Interviewer: The target is an ApaG domain from Akkermansiaceae: MSTKSHSLPVYAPLEMRLVMSGVQAIRRPRPIYRTLFRISICNNGAHPVRLLGRKWTLRERNGNTRIIEASKVFNDYPTLAPGAVFSCSGCHEFDSPPVSMELRLFGNDELGTPFISSPLHFPRSCFQS

The starting binder is a nanobody: QVQLQESGGGLVQAGGSLRLSCAASGSISDLLYVGWYRQAPGKQRELVAHSLGNVVIDYADSVKGRFTISRDNAKNTVYLQMNSLKPEDTAVYYCNAEFIYGGSDSTEYWGQGTQVTVSS

Predicted structure:
């Protein structure tokens, strides 16, 4: 299994949706910005798939960009039957106001063929304060 | 590692009130998400109310205006206040909580459930 997922074929039937989100400024006198989110993941395909990992691309006002690529999807390896939904919550912390967040998931199809999802782009409105 | 235990269920007449408690075995300061779900016999489990941090709270249409989610960090407990109860609210109620797990992820926990029975 590749530790880098950018060359994998896209599994288009994997649909991600942002269910809830919010941003908190915490810790004074220098604020830390925490983005909270809940995401639903649906397999709209005809066959089960197993999710194995995630890739976050995060940008913030100070120009910093972070790429986080790791195994597990919200501390689990879910298998999604056709039509199944997996919901999960998380957060990211930033040293300056966040400006974009993008999530991709990677996994294997029913034949064991590796894939990556289409991206979930958080709407710009999620980051307005 | 965290255990959740619901309590406060019971038998109540229509129009009555109950407060469900979901006690955590540890601090809820890292509580990211809490959801209250219910399951009536022969039906799928359904969402009743949920919250994400202190920033977003949402309710199922069937309970809006009658139910209120809240928490008490000192007691490590989440609550569901249920007013104006109806027979169709009869179900086993479960709390679901997700705690911050390093970086972007959370760890999910479920309670064992508490029975609510509303008689007419």
């Amino acid at each position: 299994m590749s530790t880098k997922s950018h060359s994998l074929p896209v599994y288009a039937p994997l649909e991600m949706r942002l269910v809830m989100s919010g941003v908190q400024a915490i810790r004074r006198p220098r604020p830390i910005y925490r983005t909270l989110f809940r995401i639903s993941i649906c397999n709209n395909g005809a066959h089960p798939v197993r999710l194995l990992g995630r890739k976050w691309t995060l940008r913030e006002r100070n120009g910093n960009t972070r790429i986080i690529e790791a195994s597990k999807v919200f501390n689990d390896y879910p298998t999604l039957a056709p039509g199944a939904v997996f919901s999960c919550s998380g957060c990211h912390e930033f040293d300056s106001p966040p400006v974009s967040m993008e999530l991709r998931l990677f996994g294997n199809d029913e034949l064991g063929t590796p894939f990556i999802s289409s991206p979930l782009h958080f709407p710009r409105s999620c980051f307005q304060s | 590692q965290v255990q959740l235990q619901e309590s406060g269920g019971g038998l109540v007449q229509a129009g009555g009130s109950l407060r469900l408690s979901c006690a955590a075995s540890g601090s809820i300061s890292d509580l990211l998400y809490v959801g209250w779900y219910r399951q009536a016999p022969g039906k799928q489990r359904e969402l009743v109310a949920h919250s994400l941090g202190n920033v977003v709270i949402d309710y199922a249409d069937s309970v809006k205006g009658r139910f209120t989610i809240s928490r008490d960090n000192a007691k490590n407990t989440v609550y569901l206040q249920m007013n104006s109860l109806k027979p169709e609210d009869t179900a086993v109620y479960y709390c679901n909580a997700e705690f911050i797990y390093g970086g972007s992820d959370s760890t999910e926990y479920w309670g064992q459930g508490t029975q609510v029975t509303v008689s007419s």

Where do they meet?

Designer: Mainly on the target's strands, where Met20 and Leu36 offer a nonpolar surface near Arg38, and Ser89 and Cys91 offer backbone hydrogen bonds. Numbering runs sequentially along each chain, not by an antibody scheme. Every structure and outcome here is a prediction model's view of the interface, not a measurement.

Interviewer: The first mutation is p.Glu108Asp, at a CDR3 residue with no lasting target contact. What happens?

Designer: The modelled interaction is essentially unchanged. Asp108 finds no steady partner either, and the starting design stays.

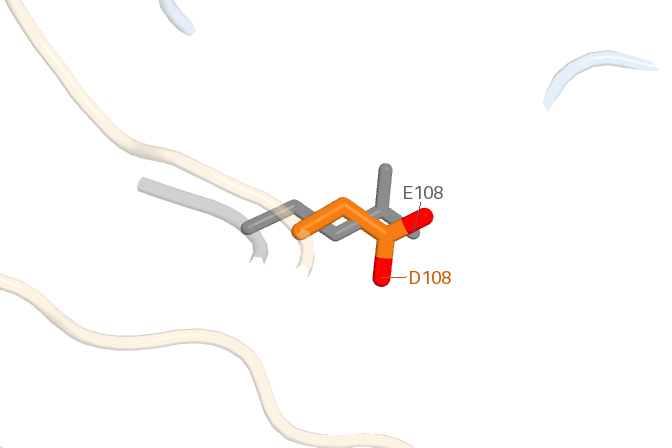
The p.Glu108Asp site, with the old side chain gray and the new one orange; target residues, blue in these close-ups, are too distant to appear. In every panel, a dashed line is a polar contact in that particular model; a bond that most other predictions lack is treated as absent in the text.

Interviewer: Binder Ser106 hydrogen-bonds to the backbone of target Ser89. What about p.Ser106Ala?

Designer: The calculation favors it, so it is carried forward. Ala106 pairs backbone to backbone with Ser89, and its main chain also bonds to target Asn75. Losing the hydroxyl may let CDR3 settle against the strand, though contacts shift in the other loops too.

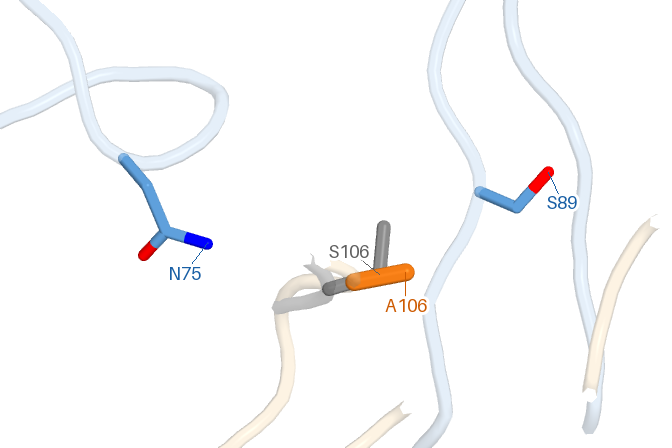
The p.Ser106Ala mutation beside target Asn75 and Ser89.

Interviewer: And p.Gly103Glu, where the glycine only grazes target Cys91?

Designer: The modelled interaction gets weaker. Glu103 gains a salt bridge to target Arg66 and hydrogen bonds to target His92 and Glu93, while binder Ser104 loses its contact with His92. Those gains don't explain the result; perhaps the loop needs glycine's flexibility.

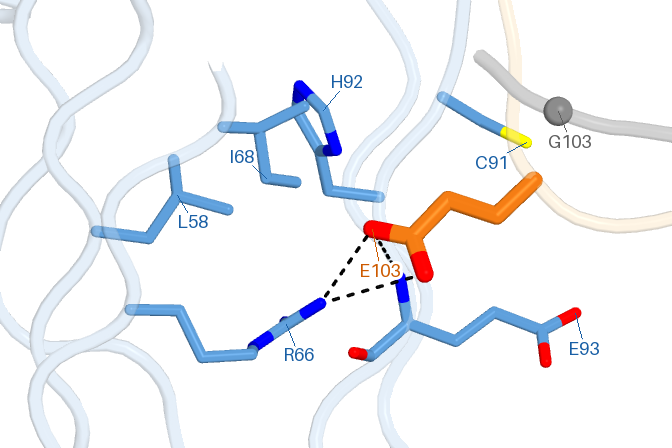
The p.Gly103Glu mutation near target Arg66, Cys91, His92 and Glu93.

Interviewer: Ser104 rests against that histidine and shares a backbone bond with target Cys91. How does p.Ser104Gly fare?

Designer: It is disfavored. The backbone bond survives, but the His92 contact goes, suggesting that even this small side chain helps seat the loop.

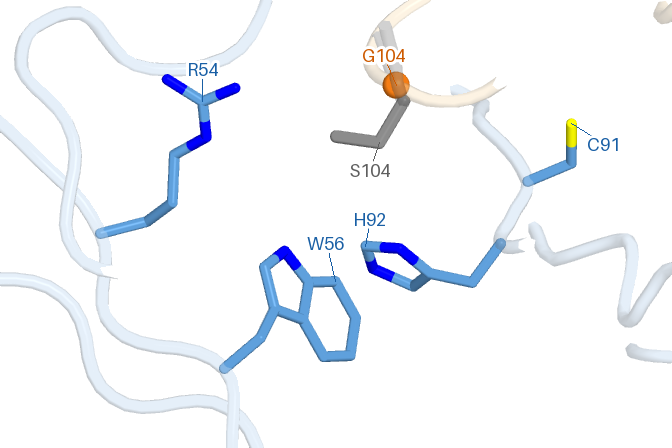
The p.Ser104Gly mutation with target Arg54, Trp56, Cys91 and His92.

Interviewer: In CDR2, Val56 now just brushes target Met20. What does p.Val56Gly do?

Designer: The modelled interaction gets stronger, making this the best design so far. Gly56 hardly reaches Met20 either, but binder His50, Asn54 and Val55 gain contacts with target Met20, Gln24 and Gly22 respectively, while some others disappear. The benefit probably comes from the loop repositioning.

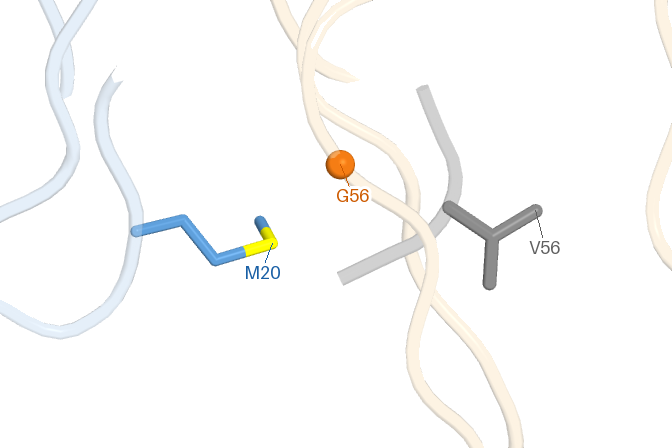
The p.Val56Gly mutation near target Met20, with the old binder overlaid on the new pose.

Interviewer: The next step combines p.Gly56Phe with p.Leu32Ser. Leu32, in CDR1, lies against target Leu36, Ser89 and Gly90.

Designer: The calculation strongly disfavors the pair. Ser32 has no steady contact, while Phe56 meets target Met20 and Gly22, and binder Asn54 and Val55 lose contacts. Lost leucine packing is a plausible cause, but the two effects can't be separated.

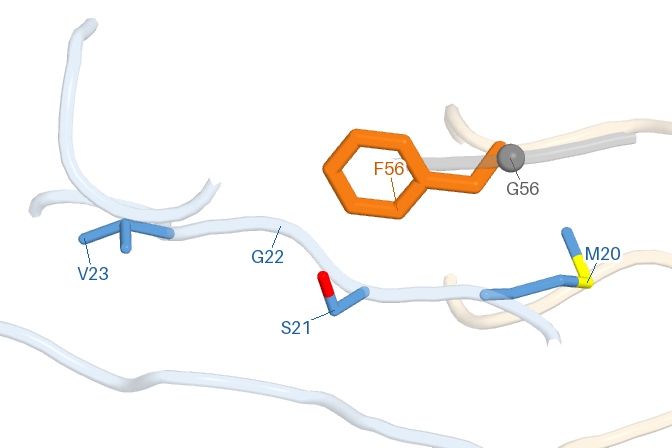
The p.Gly56Phe mutation beside target Met20, Ser21, Gly22 and Val23.

Interviewer: What if that same leucine changes alone, with p.Leu32Asp?

Designer: Predicted binding weakens. Asp32 forms a salt bridge with target Arg34 but gives up the leucine's packing, and CDR3 loses contacts with target Phe74 and Asn75. This spot seems to suit a nonpolar side chain better than a charge.

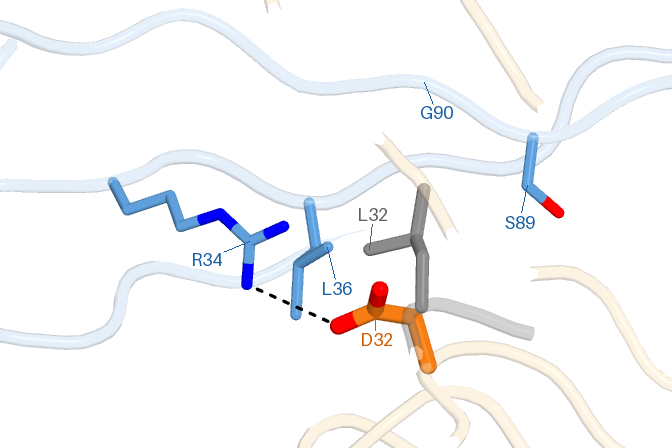
The p.Leu32Asp mutation among target Arg34, Leu36, Ser89 and Gly90.

Interviewer: How about p.Gly56Tyr with p.Thr107Tyr? The glycine skims target Met20, and the threonine hydrogen-bonds to target Asn75.

Designer: Together they are disfavored. Tyr56 leans on Met20 and Tyr107 on Asn75, without the threonine's hydrogen bond. Losing that bond may matter, though neither mutation is tested alone.

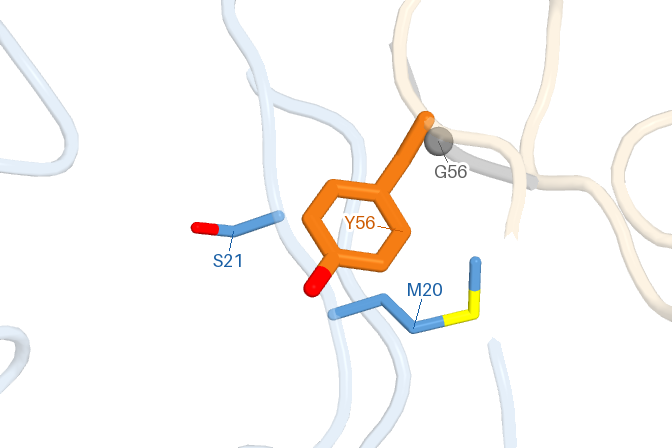
The p.Gly56Tyr mutation next to target Met20 and Ser21.

Interviewer: Leu52, in CDR2, nestles against target Met20, Leu36 and Phe37. What follows from p.Leu52Arg?

Designer: The modelled interaction gets much weaker. No reliable bound arrangement emerges, so there are no new contacts to describe. A long, charged side chain probably fits poorly on that greasy patch, especially near target Arg38.

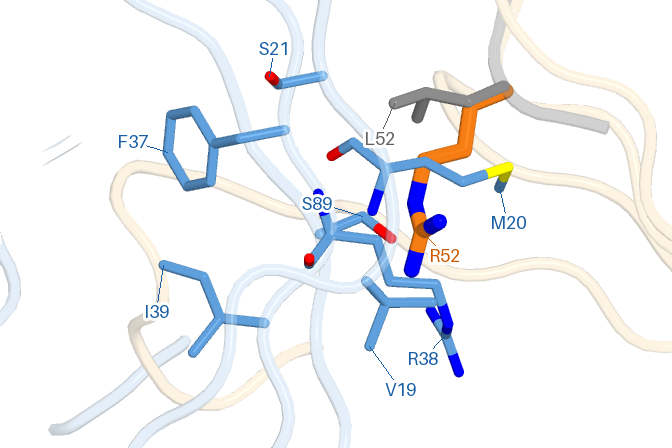
The p.Leu52Arg variant overlaid on the earlier pose, near target Met20, Phe37 and Arg38.

Interviewer: Take p.Val55Tyr with p.Ala106Asn. The valine touches target Gly22 and Leu36, and the alanine's backbone bonds to target Asn75 and Ser89.

Designer: That combination is heavily disfavored. Tyr55 keeps the valine's partners and adds target Gln24. Asn106 still bonds to Ser89, but their backbone pairing is gone, as is that between binder Ser104 and target Cys91. CDR3 may be pushed off the strand, although either mutation could contribute.

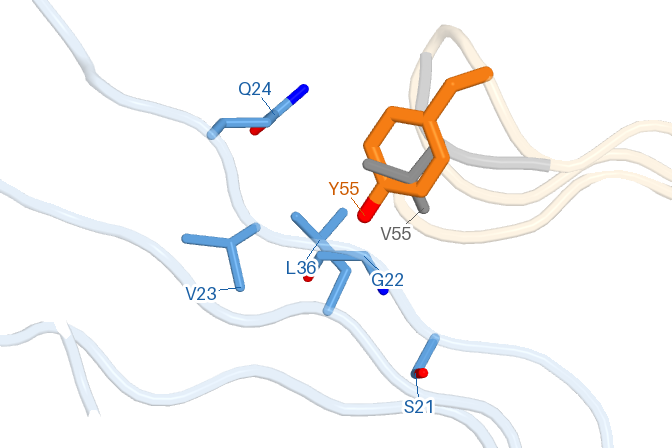
The p.Val55Tyr mutation with target Gly22, Gln24 and Leu36.

Interviewer: Back at Thr107, with its hydrogen bond to target Asn75, what does p.Thr107Lys give?

Designer: The calculation has no real preference, so threonine stays. Lys107 scarcely reaches Asn75, which suggests that the hydrogen bond is dispensable and doesn't by itself explain the double tyrosine result.

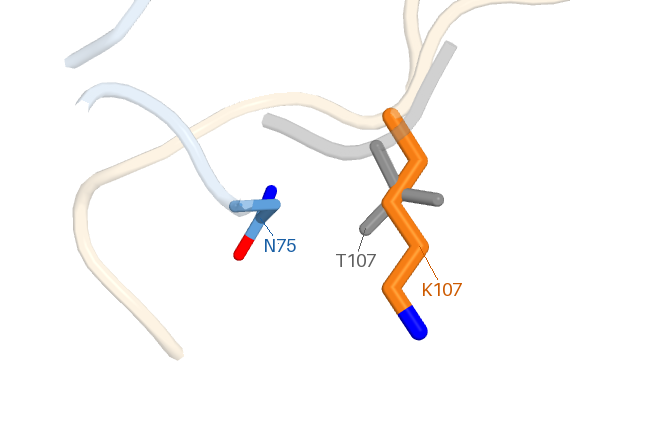
The p.Thr107Lys mutation beside target Asn75.

Interviewer: Tyr33, in CDR1, sits against target Met20 and Arg38. And with p.Tyr33Trp?

Designer: The modelled interaction gets weaker. Trp33 retains the Arg38 contact but loses Met20, so the larger ring may fit less well between them.

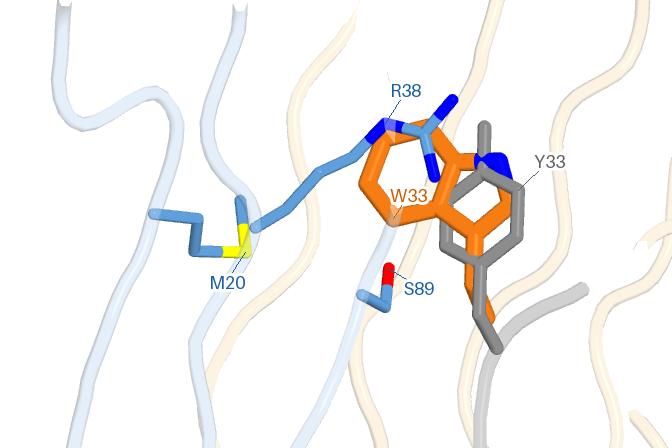
The p.Tyr33Trp mutation near target Met20, Arg38 and Ser89.

Interviewer: What about p.Gly56Lys plus p.Gly103Tyr, replacing glycines that lightly touch target Met20 and Cys91 respectively?

Designer: They are disfavored by a wide margin. Lys56 lies along Met20 and Tyr103 against target His92, but binder Ala106 loses its backbone bonds. A preference for glycine at 103 would fit both this and the glutamate result, although the lysine's share is unknown.

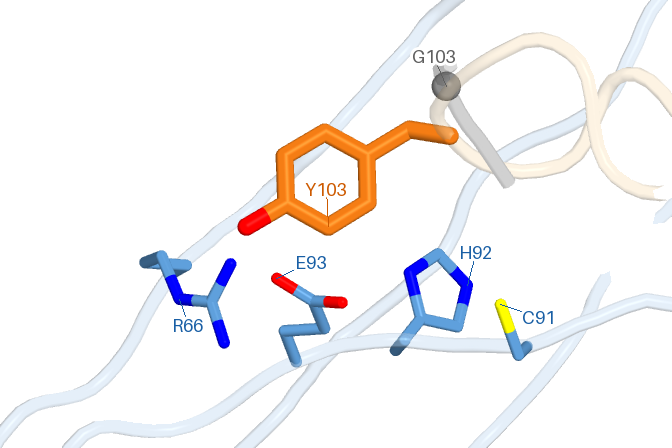
The p.Gly103Tyr mutation with target Arg66, Cys91, His92 and Glu93.

Interviewer: Now p.Glu98Ala comes with p.Glu108Asp. Glu98 has a salt bridge to target Arg38 and hydrogen bonds to target Ser89, while Glu108 has no steady partner.

Designer: The calculation favors the pair, and both join the best design so far. Ala98 makes only glancing contact, while Asp108 takes over the salt bridge and binder Asn96 gains a hydrogen bond to Arg38. Since p.Glu108Asp alone was neutral in the starting design, removing Glu98 may free the arginine for new partners. The alanine's effect alone is unknown.

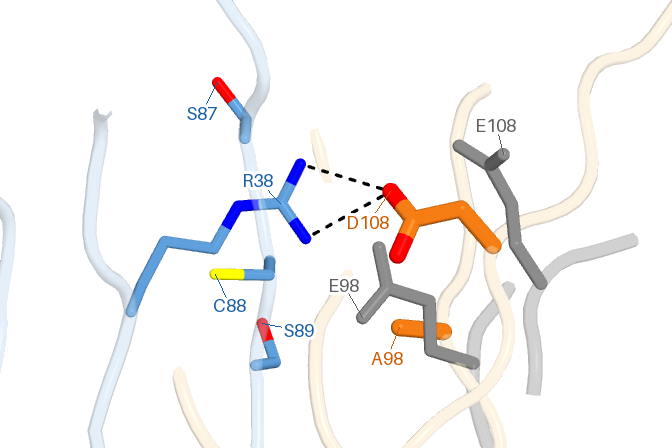
The p.Glu98Ala and p.Glu108Asp mutations with target Arg38, Ser87, Cys88 and Ser89.

Interviewer: Binder Gly56 still only brushes target Met20. What happens with p.Gly56Trp?

Designer: Predicted binding holds about level, and glycine is kept. Trp56 spreads over target Gly22, Val23 and Gln24, while binder Asn54 and Val55 lose contacts, perhaps an even trade. So bulk can be tolerated here.

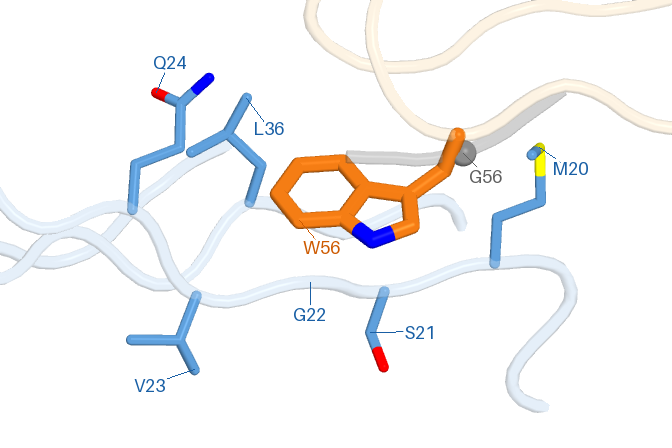
The p.Gly56Trp mutation near target Met20, Gly22, Val23 and Gln24.

Interviewer: Which design is best overall?

Designer: The one carrying p.Val56Gly, p.Glu98Ala, p.Ser106Ala and p.Glu108Asp. The calculation strongly favors it over the start, and its interface is confidently predicted. Its sequence is: QVQLQESGGGLVQAGGSLRLSCAASGSISDLLYVGWYRQAPGKQRELVAHSLGNVGIDYADSVKGRFTISRDNAKNTVYLQMNSLKPEDTAVYYCNAAFIYGGSDATDYWGQGTQVTVSS

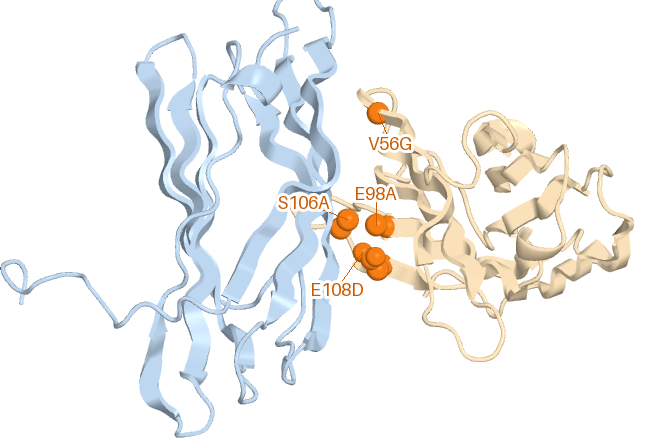
The final complex, with the target pale blue, the binder pale orange and the side chains that differ from the start as orange spheres.

Interviewer: What does this target want from a binder?

Designer: The predictions favor leucines at binder positions 32 and 52, covering the surface around target Leu36 and Met20, and tyrosine over tryptophan at 33. In CDR2, they favor glycine over valine at 56, with Asn54 and Val55 reaching target Gln24.

In CDR3, they favor small residues, Gly103, Ser104 and Ala106, with the latter two pairing to the backbone of target Cys91 and Ser89. Acidic side chains meet the target's arginines: binder Asp105 pairs with Arg54, and binder Asp108 with Arg38 when position 98 is alanine.

They argue against charge in place of either leucine, and against larger CDR3 residues that gain side-chain contacts while disturbing the loop's fit along the strand.